A nanobody against halobacterial Hsp20

The starting design was a nanobody modelled against Hsp20, a small heat-shock protein from Halobacteria.

Target sequence: MTLREIGRSVGGAVLERIGRAASKVQESKPLPADVLESDDAYLVVFDAPGATGSDVQVRYADGAVLVRIDRFRDFREGYEMLFPGRGLSLDGRADLPADAVVDAEEASATLTEHGTLQVRVPKRTEQPTEADSQPAET

Starting nanobody, numbered sequentially along its chain: QVKLEESGGGLVQAGGSLRLSCAASGSTSRLNNMGWFRQAPGKEREFVADISLSFSGPYYADSVKGRFTIYRDNYKNTVYLQMNSLKPEDTAVYYCNAREFGDRDGYWGQGTQVTVSS

Backbone model:
């Protein structure tokens, strides 16, 4: 214990602070996402590295798919954290096209084994038409 | 603000079934996820199952896949955990957890005891 305290007194404290700062920088950046469209759905694909299903929250609001990932560092017995550089609380947002009409209650999310989060948002099959919000011309 | 009430725990023989319920009350309109954790004596609390109240798509711990099913009612304020093929190692206090979007800790129930006897 005492020798570790001496060996870590300056360098270890600095590394830990730099790591926490790097973690916060990652947490401040939105998760990258692709938005795709088919005849019957939109598909949003987020990067979701290191997340399990319990870490993920997905929501549809204001014409956008919102994602929150709250992941954990798996601590292994016998190891000490020297540089906590990975962000743990990650956010993503993907706006769908402004004229999208979707059935959000039928949306689904799949976390792939490759670390992507795929959110499928079906289109409504019978759109409440609307000359309402976005005329087709310009 | 949000209160969670678990019910349905009890004593059951191995191979039996139980259904846990968790009802949320109070300011529930912002809840996004509800799920279950469990804690056996002398062990850390562990994840069991979770479900989004906005999307279908339940998630399970590997140790309970195929035996437990989490689902919600049409009101979205109550979730159930159907526990089938129970084993003595499922013995634990089961806690309901509900989280608003972006809130990692959320709200916790008082817990309900599940005891599986051999």
């Amino acid at each position: 214990m005492t020798l570790r305290e001496i060996g870590r007194s300056v360098g270890g404290a600095v590394l830990e602070r730099i790591g926490r700062a790097a973690s916060k920088v990652q947490e401040s950046k939105p998760l990258p996402a692709d938005v795709l469209e088919s005849d019957d759905a939109y598909l949003v694909v987020f990067d979701a590295p290191g997340a399990t299903g319990s870490d993920v929250q997905v929501r549809y609001a204001d014409g956008a798919v919102l994602v929150r990932i709250d992941r954990f560092r798996d601590f292994r017995e016998g190891y000490e954290m020297l540089f906590p550089g990975r962000g743990l609380s990650l956010d993503g947002r993907a706006d769908l096209p402004a004229d999208a009409v979707v059935d959000a209650e039928e949306a689904s999310a799949t976390l792939t084994e490759h670390g992507t989060l795929q959110v499928r948002v079906p289109k409504r099959t019978e759109q409440p038409t609307e000359a309402d919000s976005q005329p087709a011309e310009t | 603000q949000v209160k969670l009430e678990e019910s349905g725990g009890g004593l059951v023989q191995a191979g039996g079934s139980l259904r846990l319920s968790c009802a949320a009350s109070g300011s529930t309109s912002r809840l996004n996820n509800m799920g279950w954790f469990r804690q056996a004596p002398g062990k850390e609390r562990e994840f069991v199952a979770d479900i989004s109240l906005s999307f279908s798509g339940p998630y399970y711990a590997d140790s309970v896949k195929g035996r437990f099913t989490i689902y919600r009612d049409n009101y979205k304020n109550t979730v159930y955990l159907q526990m089938n093929s129970l084993k003595p190692e499922d013995t634990a206090v089961y806690y309901c957890n509900a989280r608003e979007f972006g809130d990692r800790d959320g709200y916790w129930g008082q817990g309900t005891q599940v005891t599986v006897s051999s």

Every structure and outcome here was computed, and none has experimental backing. The nanobody sat along the target strand running from V56 to Y60. Its CDR3 laid F101 across that strand and the next, and reached the target's D70 and F72 with R104. The binder's N33 and the backbone of its E100 and G102 hydrogen-bonded to the target's Q57. In CDR2, F55 rested around the target's V58 and A107, while the binder's Y59 and framework F47 met the target's G53 and S54, respectively. Each mutant was built from the baseline, the best design up to that point, and compared with it.

1. We began with S52I/G102F. In CDR2, S52 only grazed the target's V58, while in CDR3 the backbone of G102 bonded to the target's Q57. Swapping in this pair was predicted to leave the nanobody a weaker binder. No reliable pose emerged, so we had no new contacts to read. Glycine lets a backbone approach closely and bend freely, and a phenyl ring may have spoiled that fit, though the isoleucine could share the blame.

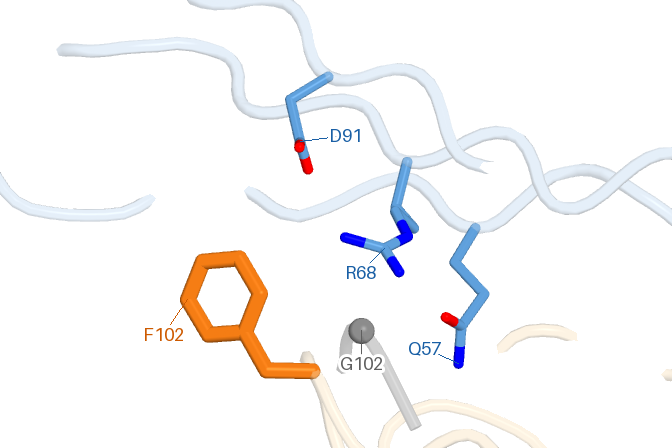
G102F laid onto the baseline pose near the target's Q57, R68 and D91, with the old side chain gray, the new one orange and target residues blue. Throughout, dashed lines are the polar contacts of just the one model drawn; the discussion ignores those that don't recur across predictions.

2. Next came S54D/G102E. The CDR2 serine brushed the target's V58, R59, A104 and E105, and G102 still had its bond to Q57. With these mutations, predicted affinity decreased, and the pose was uncertain. Both added negative charge near a surface that already carried acids, including E105 and D70. More simply, two quite different replacements for G102 had now accompanied a loss, suggesting little room for a side chain there.

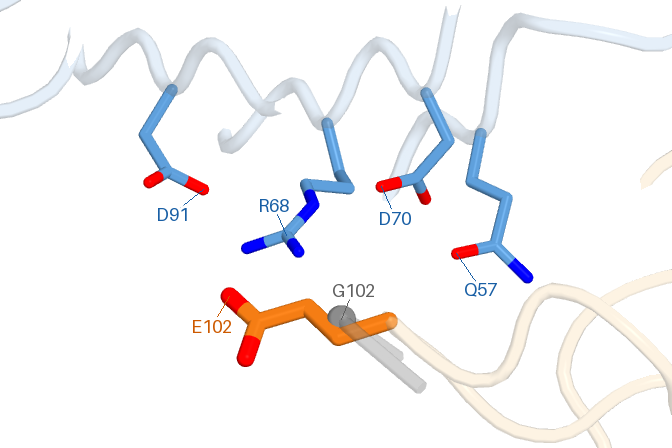
G102E beside the target's Q57, R68, D70 and D91.

3. In S56L/R104M, the CDR2 serine had lightly touched the target's A107 to A109. The CDR3 arginine had lain against the target's D70 and F72 and bonded to the backbone of R71. Honestly, the mutant looked like a wash in the prediction, and the baseline stayed. Its pose was too uncertain to say why. Methionine might have preserved some of arginine's packing, or the two mutations might have offset each other.

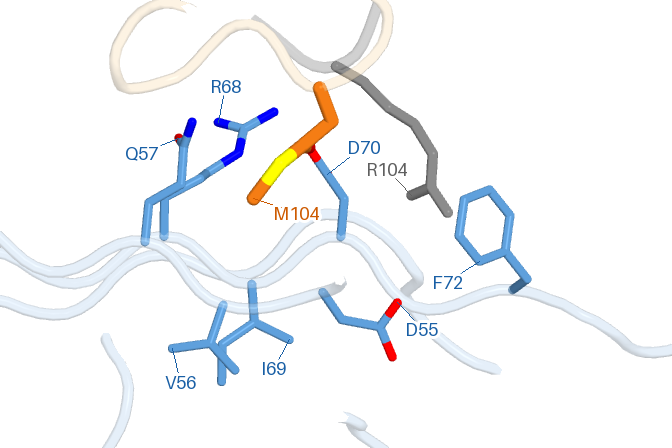
R104M with target residues including Q57, R68, D70 and F72.

4. F101P/D103L changed two CDR3 residues. F101 covered the target's Q57, V58, R59, L66, V67 and R68, whereas D103 hardly reached Q57. The mutations compromised predicted affinity and gave no dependable pose. Proline offers a much smaller surface than phenylalanine and constrains the backbone, so it probably could not span the two strands.

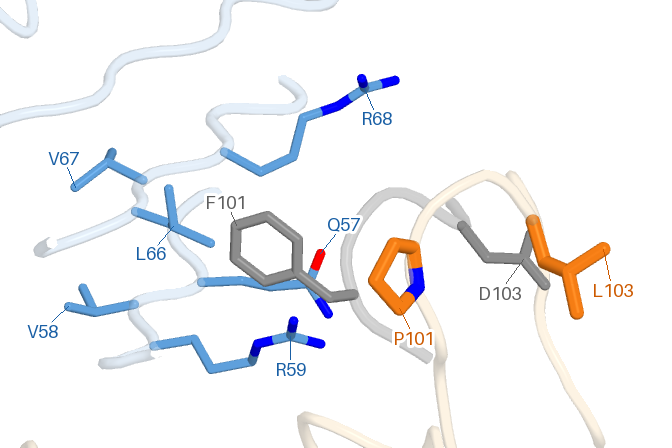
F101P/D103L laid onto the baseline pose by the target's Q57 to R59 and L66 to R68.

5. S52M/F55I stayed within CDR2. S52 had its faint contact with the target's V58, and F55 lay against the target's V58, R59, Y60, A107, S108 and V119. Swapping these in left the nanobody a stronger binder in the model, and this became the baseline. M52 now packed on the target's Q57, and I55 kept just V58 and A107, while the binder's R104 lost touch with F72. So a residue with fewer partners was part of a better design. Perhaps the longer methionine filled a gap while the smaller isoleucine let the loop settle, but neither was tested alone.

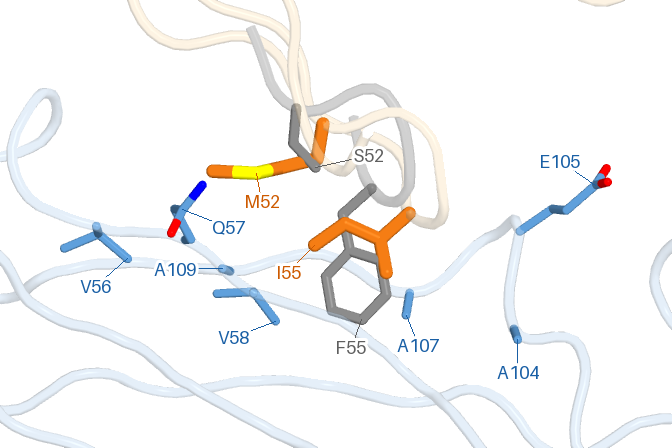
S52M/F55I among target residues including Q57, V58 and A107.

6. We then came to Y59S/F101V. At this stage the CDR2 tyrosine only skimmed the target's G53 and A109, while F101 covered Q57, R59 and L66 to R68. Computed affinity fell sharply, and the mutant could not be placed with confidence. Valine is hydrophobic but short, so greasiness alone was probably not enough at position 101. Removing the tyrosine ring may have added to the cost.

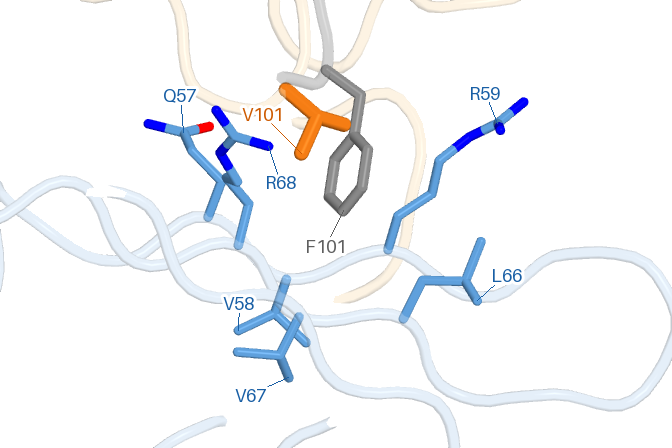
F101V facing the target's Q57 to R59 and L66 to R68.

7. N32I/F101S paired a CDR1 asparagine, at the fringe of the target's Q57 to R59, with the same CDR3 ring. This mutant looked like a big step backward in the prediction, with no trustworthy pose. Serine would leave most of the patch under F101 uncovered, including L66 and the hydrocarbon stems of two target arginines. That seemed the likelier cause, since N32 had made so little contact.

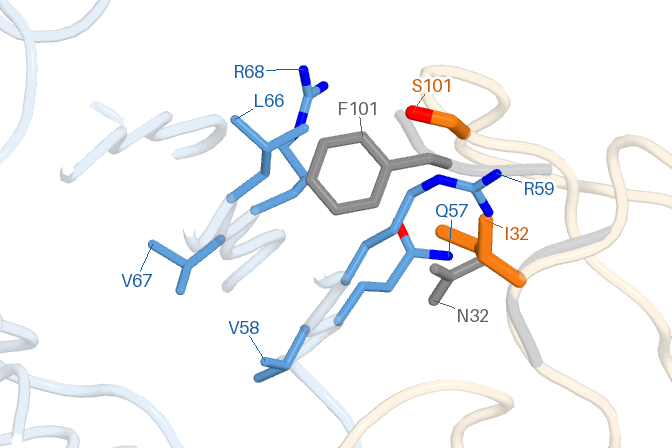
N32I/F101S overlaid on the baseline pose, with the target's Q57 to R59 and L66 to R68.

8. Now consider S56Y/F101Q. By this point S56 made backbone-to-backbone hydrogen bonds with the target's E105 and A107, and F101 still lay across the two strands. The mutations severely compromised modelled affinity, and no convincing pose was found. Glutamine has length but lacks a broad nonpolar face. A bulky tyrosine may also have crowded a place where the two backbones ran close together.

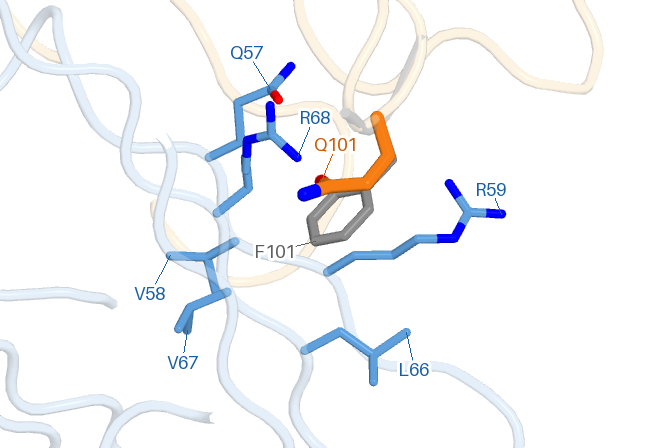
F101Q set onto the baseline pose over the target's Q57, R59, L66 and R68.

9. In G57F/F101Y, the binder's G57 in CDR2 had no steady contact with the target, and F101 occupied its usual patch. Swapping in the pair gave a stronger predicted binder, which became the baseline. F57 packed against the target's V56, V58, A109, T110, L111 and L117, a largely hydrophobic surface well suited to a phenyl ring. Y101 kept most of the old packing and added hydrogen bonds to the backbone of the target's V67 and R68. The binder's S56 also gained packing on the target's S108 and a backbone bond with A109. Covering the hydrophobic surface was a plausible source of the gain, although the tyrosine arrived with it.

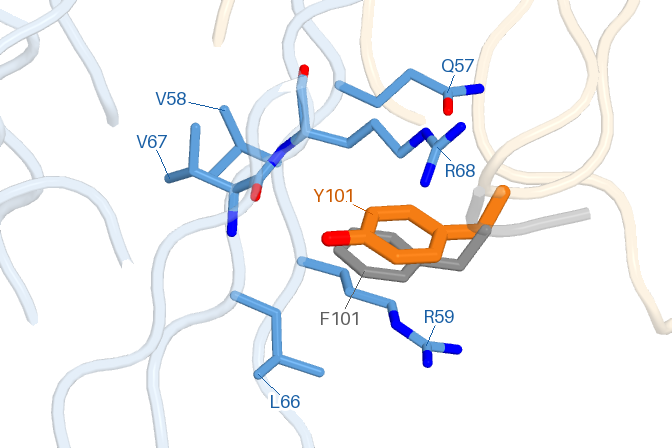
F101Y against the target's Q57 to R59 and L66 to R68.

10. M52N/Y101P followed. M52 rested on the target's Q57 and V58, and Y101 supplied both its ring packing and its bonds to the target backbone. Predicted affinity dropped steeply, and the pose was unresolved. Proline could supply neither of the tyrosine's contributions, and the shorter, polar asparagine was presumably a poor partner for V58.

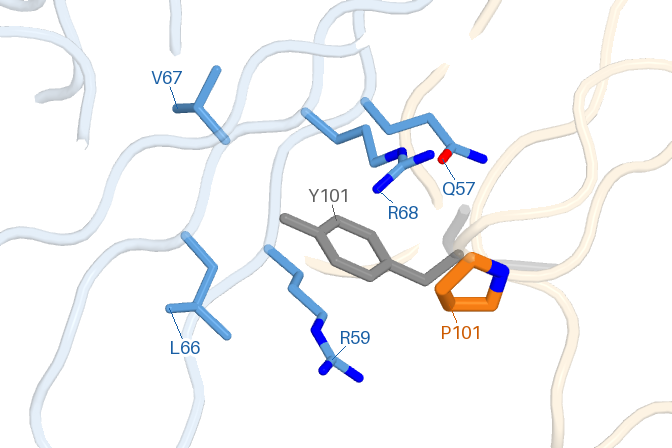
Y101P laid onto the baseline pose near the target's Q57, R59 and L66 to R68.

11. Y59F/Y101M replaced two tyrosines. The binder's Y59 now packed on the target's T52 and G53, and Y101 sat over Q57, R59, L66 and R68. Frankly, the mutant looked like a major setback in the model, and it had no reliable pose. Even a long hydrophobic chain may be no substitute for a flat ring at position 101. Position 59 lost only a hydroxyl, but we could not assume that was harmless.

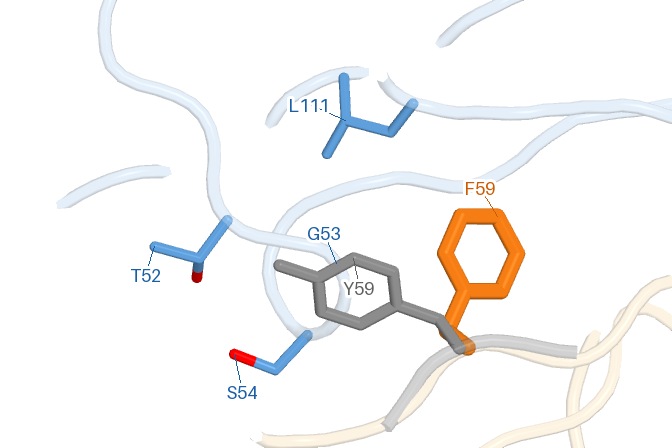
Y59F overlaid on the baseline pose beside the target's T52, G53, S54 and L111.

12. Then we had Y59G/R104M. Y59 lay on the target's T52 and G53. R104 packed on and formed a salt bridge with the target's D70 and bonded to S89, although it sat near the like charge of R68. The mutations heavily compromised computed affinity, leaving the placement uncertain. Methionine cannot make that salt bridge, and glycine has no side chain to pack. Since R104M had appeared in an earlier, neutral mutant, suspicion fell on Y59G, though the arginine's contacts had changed in the meantime.

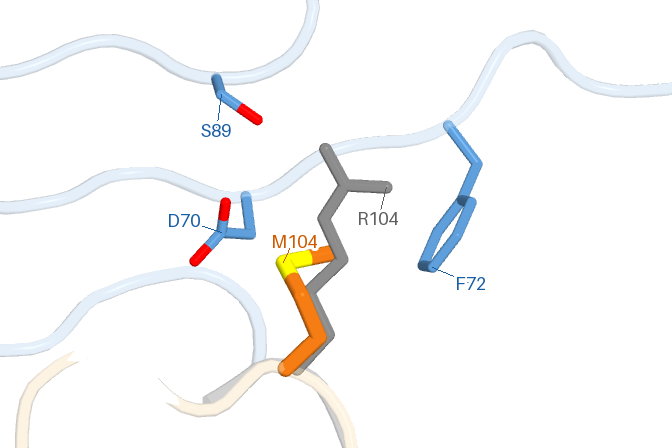
R104M set onto the baseline pose with the target's D70, F72 and S89.

13. Y101V/R104P altered both the CDR3 ring over the target's two strands and the arginine paired with its D70. Swapping these in was predicted to leave a far weaker binder, and no credible pose came out. The pair probably removed two supports at once, and proline may also have bent the loop away from its fit.

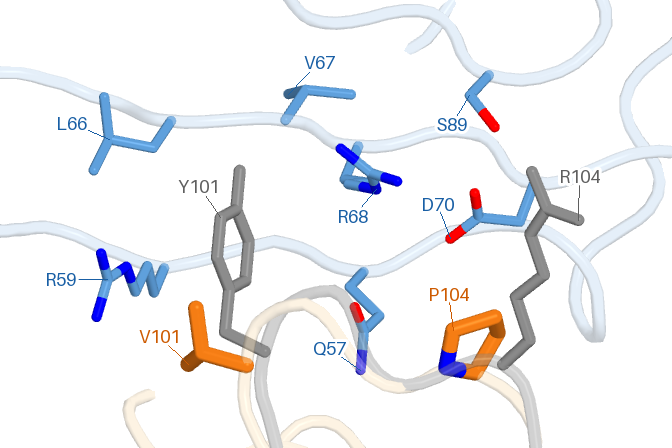
Y101V/R104P laid onto the baseline pose, with target residues including Q57, L66, R68 and D70.

14. In T28I/Y101F, the CDR1 threonine had no steady target contact, while Y101 had its packing and its bonds to the backbone of the target's V67 and R68. Predicted affinity increased, and this mutant became the baseline. F101 packed on Q57, R59, L66, V67 and R68. I28 stayed clear of the target, and the binder's R104 lost its bond to S89. The contacts did not readily explain the gain. They did suggest that the tyrosine hydroxyl was dispensable, which strengthened the case for F57 in the earlier improvement.

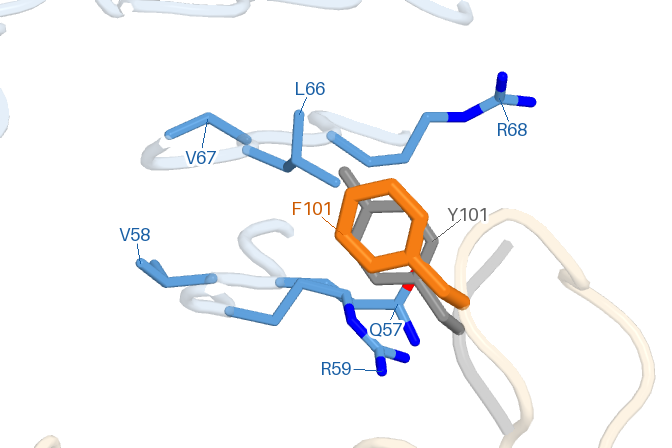
Y101F over the target's Q57 to R59 and L66 to R68.

15. R30S/L53K changed one residue in CDR1 and one in CDR2, neither in steady contact with the target. The mutations spared predicted affinity, and the baseline was kept. Neither new side chain engaged the target, which probably explained the tolerance. Elsewhere, the binder's I55 picked up the target's R59 and S108, and R104 regained its bond to S89, without any evident benefit.

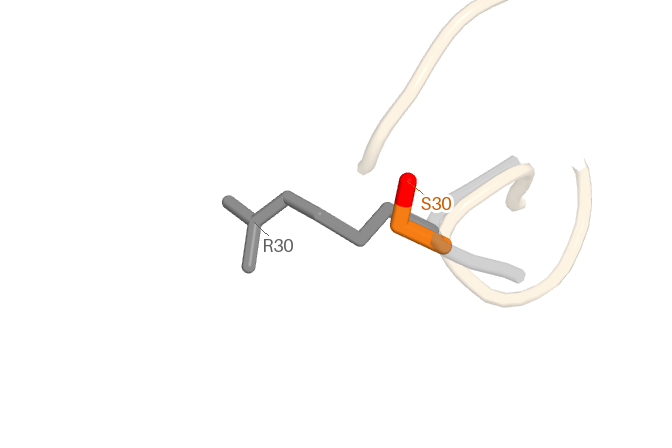
R30S, with no target residue close enough to be drawn.

16. N32Q/E100Q made two conservative substitutions. N32 only brushed the target's Q57 to R59, and the CDR3 residue E100 bonded to Q57 through its backbone. In the model, this mutant looked like a large step backward, without a dependable pose. Glutamine could in principle make the same backbone bond, so the contacts offered little explanation. The lost charge or the longer side chain at position 32 may have disturbed the loops.

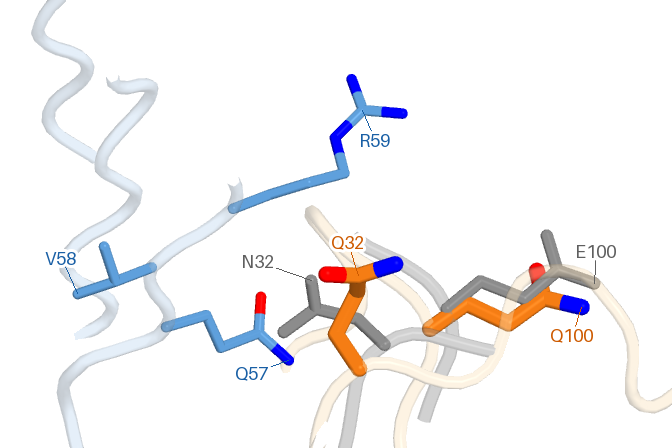
N32Q/E100Q near the target's Q57, V58 and R59.

The best design overall was mutant 14, which carried T28I/S52M/F55I/G57F relative to the start. It was predicted to bind far better than the starting nanobody, although confidence in its interface was only moderate.

Final sequence: QVKLEESGGGLVQAGGSLRLSCAASGSISRLNNMGWFRQAPGKEREFVADIMLSISFPYYADSVKGRFTIYRDNYKNTVYLQMNSLKPEDTAVYYCNAREFGDRDGYWGQGTQVTVSS

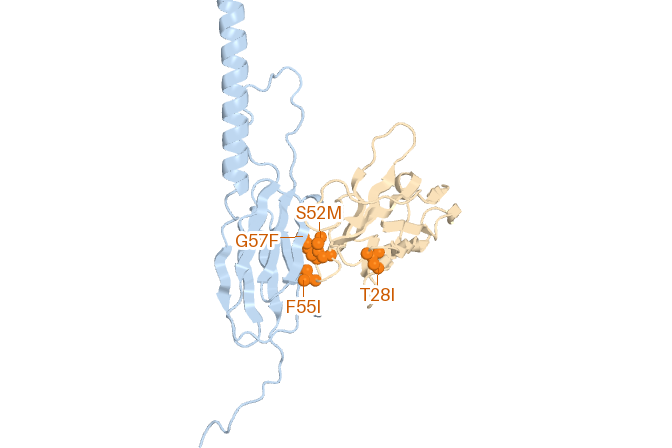
The whole final complex, with the target pale blue, the binder pale orange and side chains that differ from the start as orange spheres.

So what did this target want? The predictions favored two aromatic anchors. One was at binder position 101, over the target's Q57, R59 and L66 to R68, where phenylalanine and tyrosine both served. Every mutant with proline, valine, serine, glutamine or methionine there fared worse. The other was the binder's F57, on the hydrophobic surface around the target's V56, V58, L111 and L117. Between them, the favored design used aliphatic side chains, M52 and I55, against the target's V58 and its neighbors.

Polar contacts completed the fit. The binder's N33, E100 and G102 bonded to the target's Q57, and its small S56 paired backbones with the target's A107 and A109. The binder's Y59 packed on the target's T52 and G53 and bonded to the G53 backbone. At the target's D70, the binder's R99 made a salt bridge while R104 packed alongside.

Because mutations always came in pairs, each single-position lesson remained an inference. With that caution, the predictions favored keeping both rings, glycine at 102, tyrosine at 59 and the N32 and E100 pair, and avoiding proline at 101 or 104. Binder positions 30 and 53 appeared to offer room for change.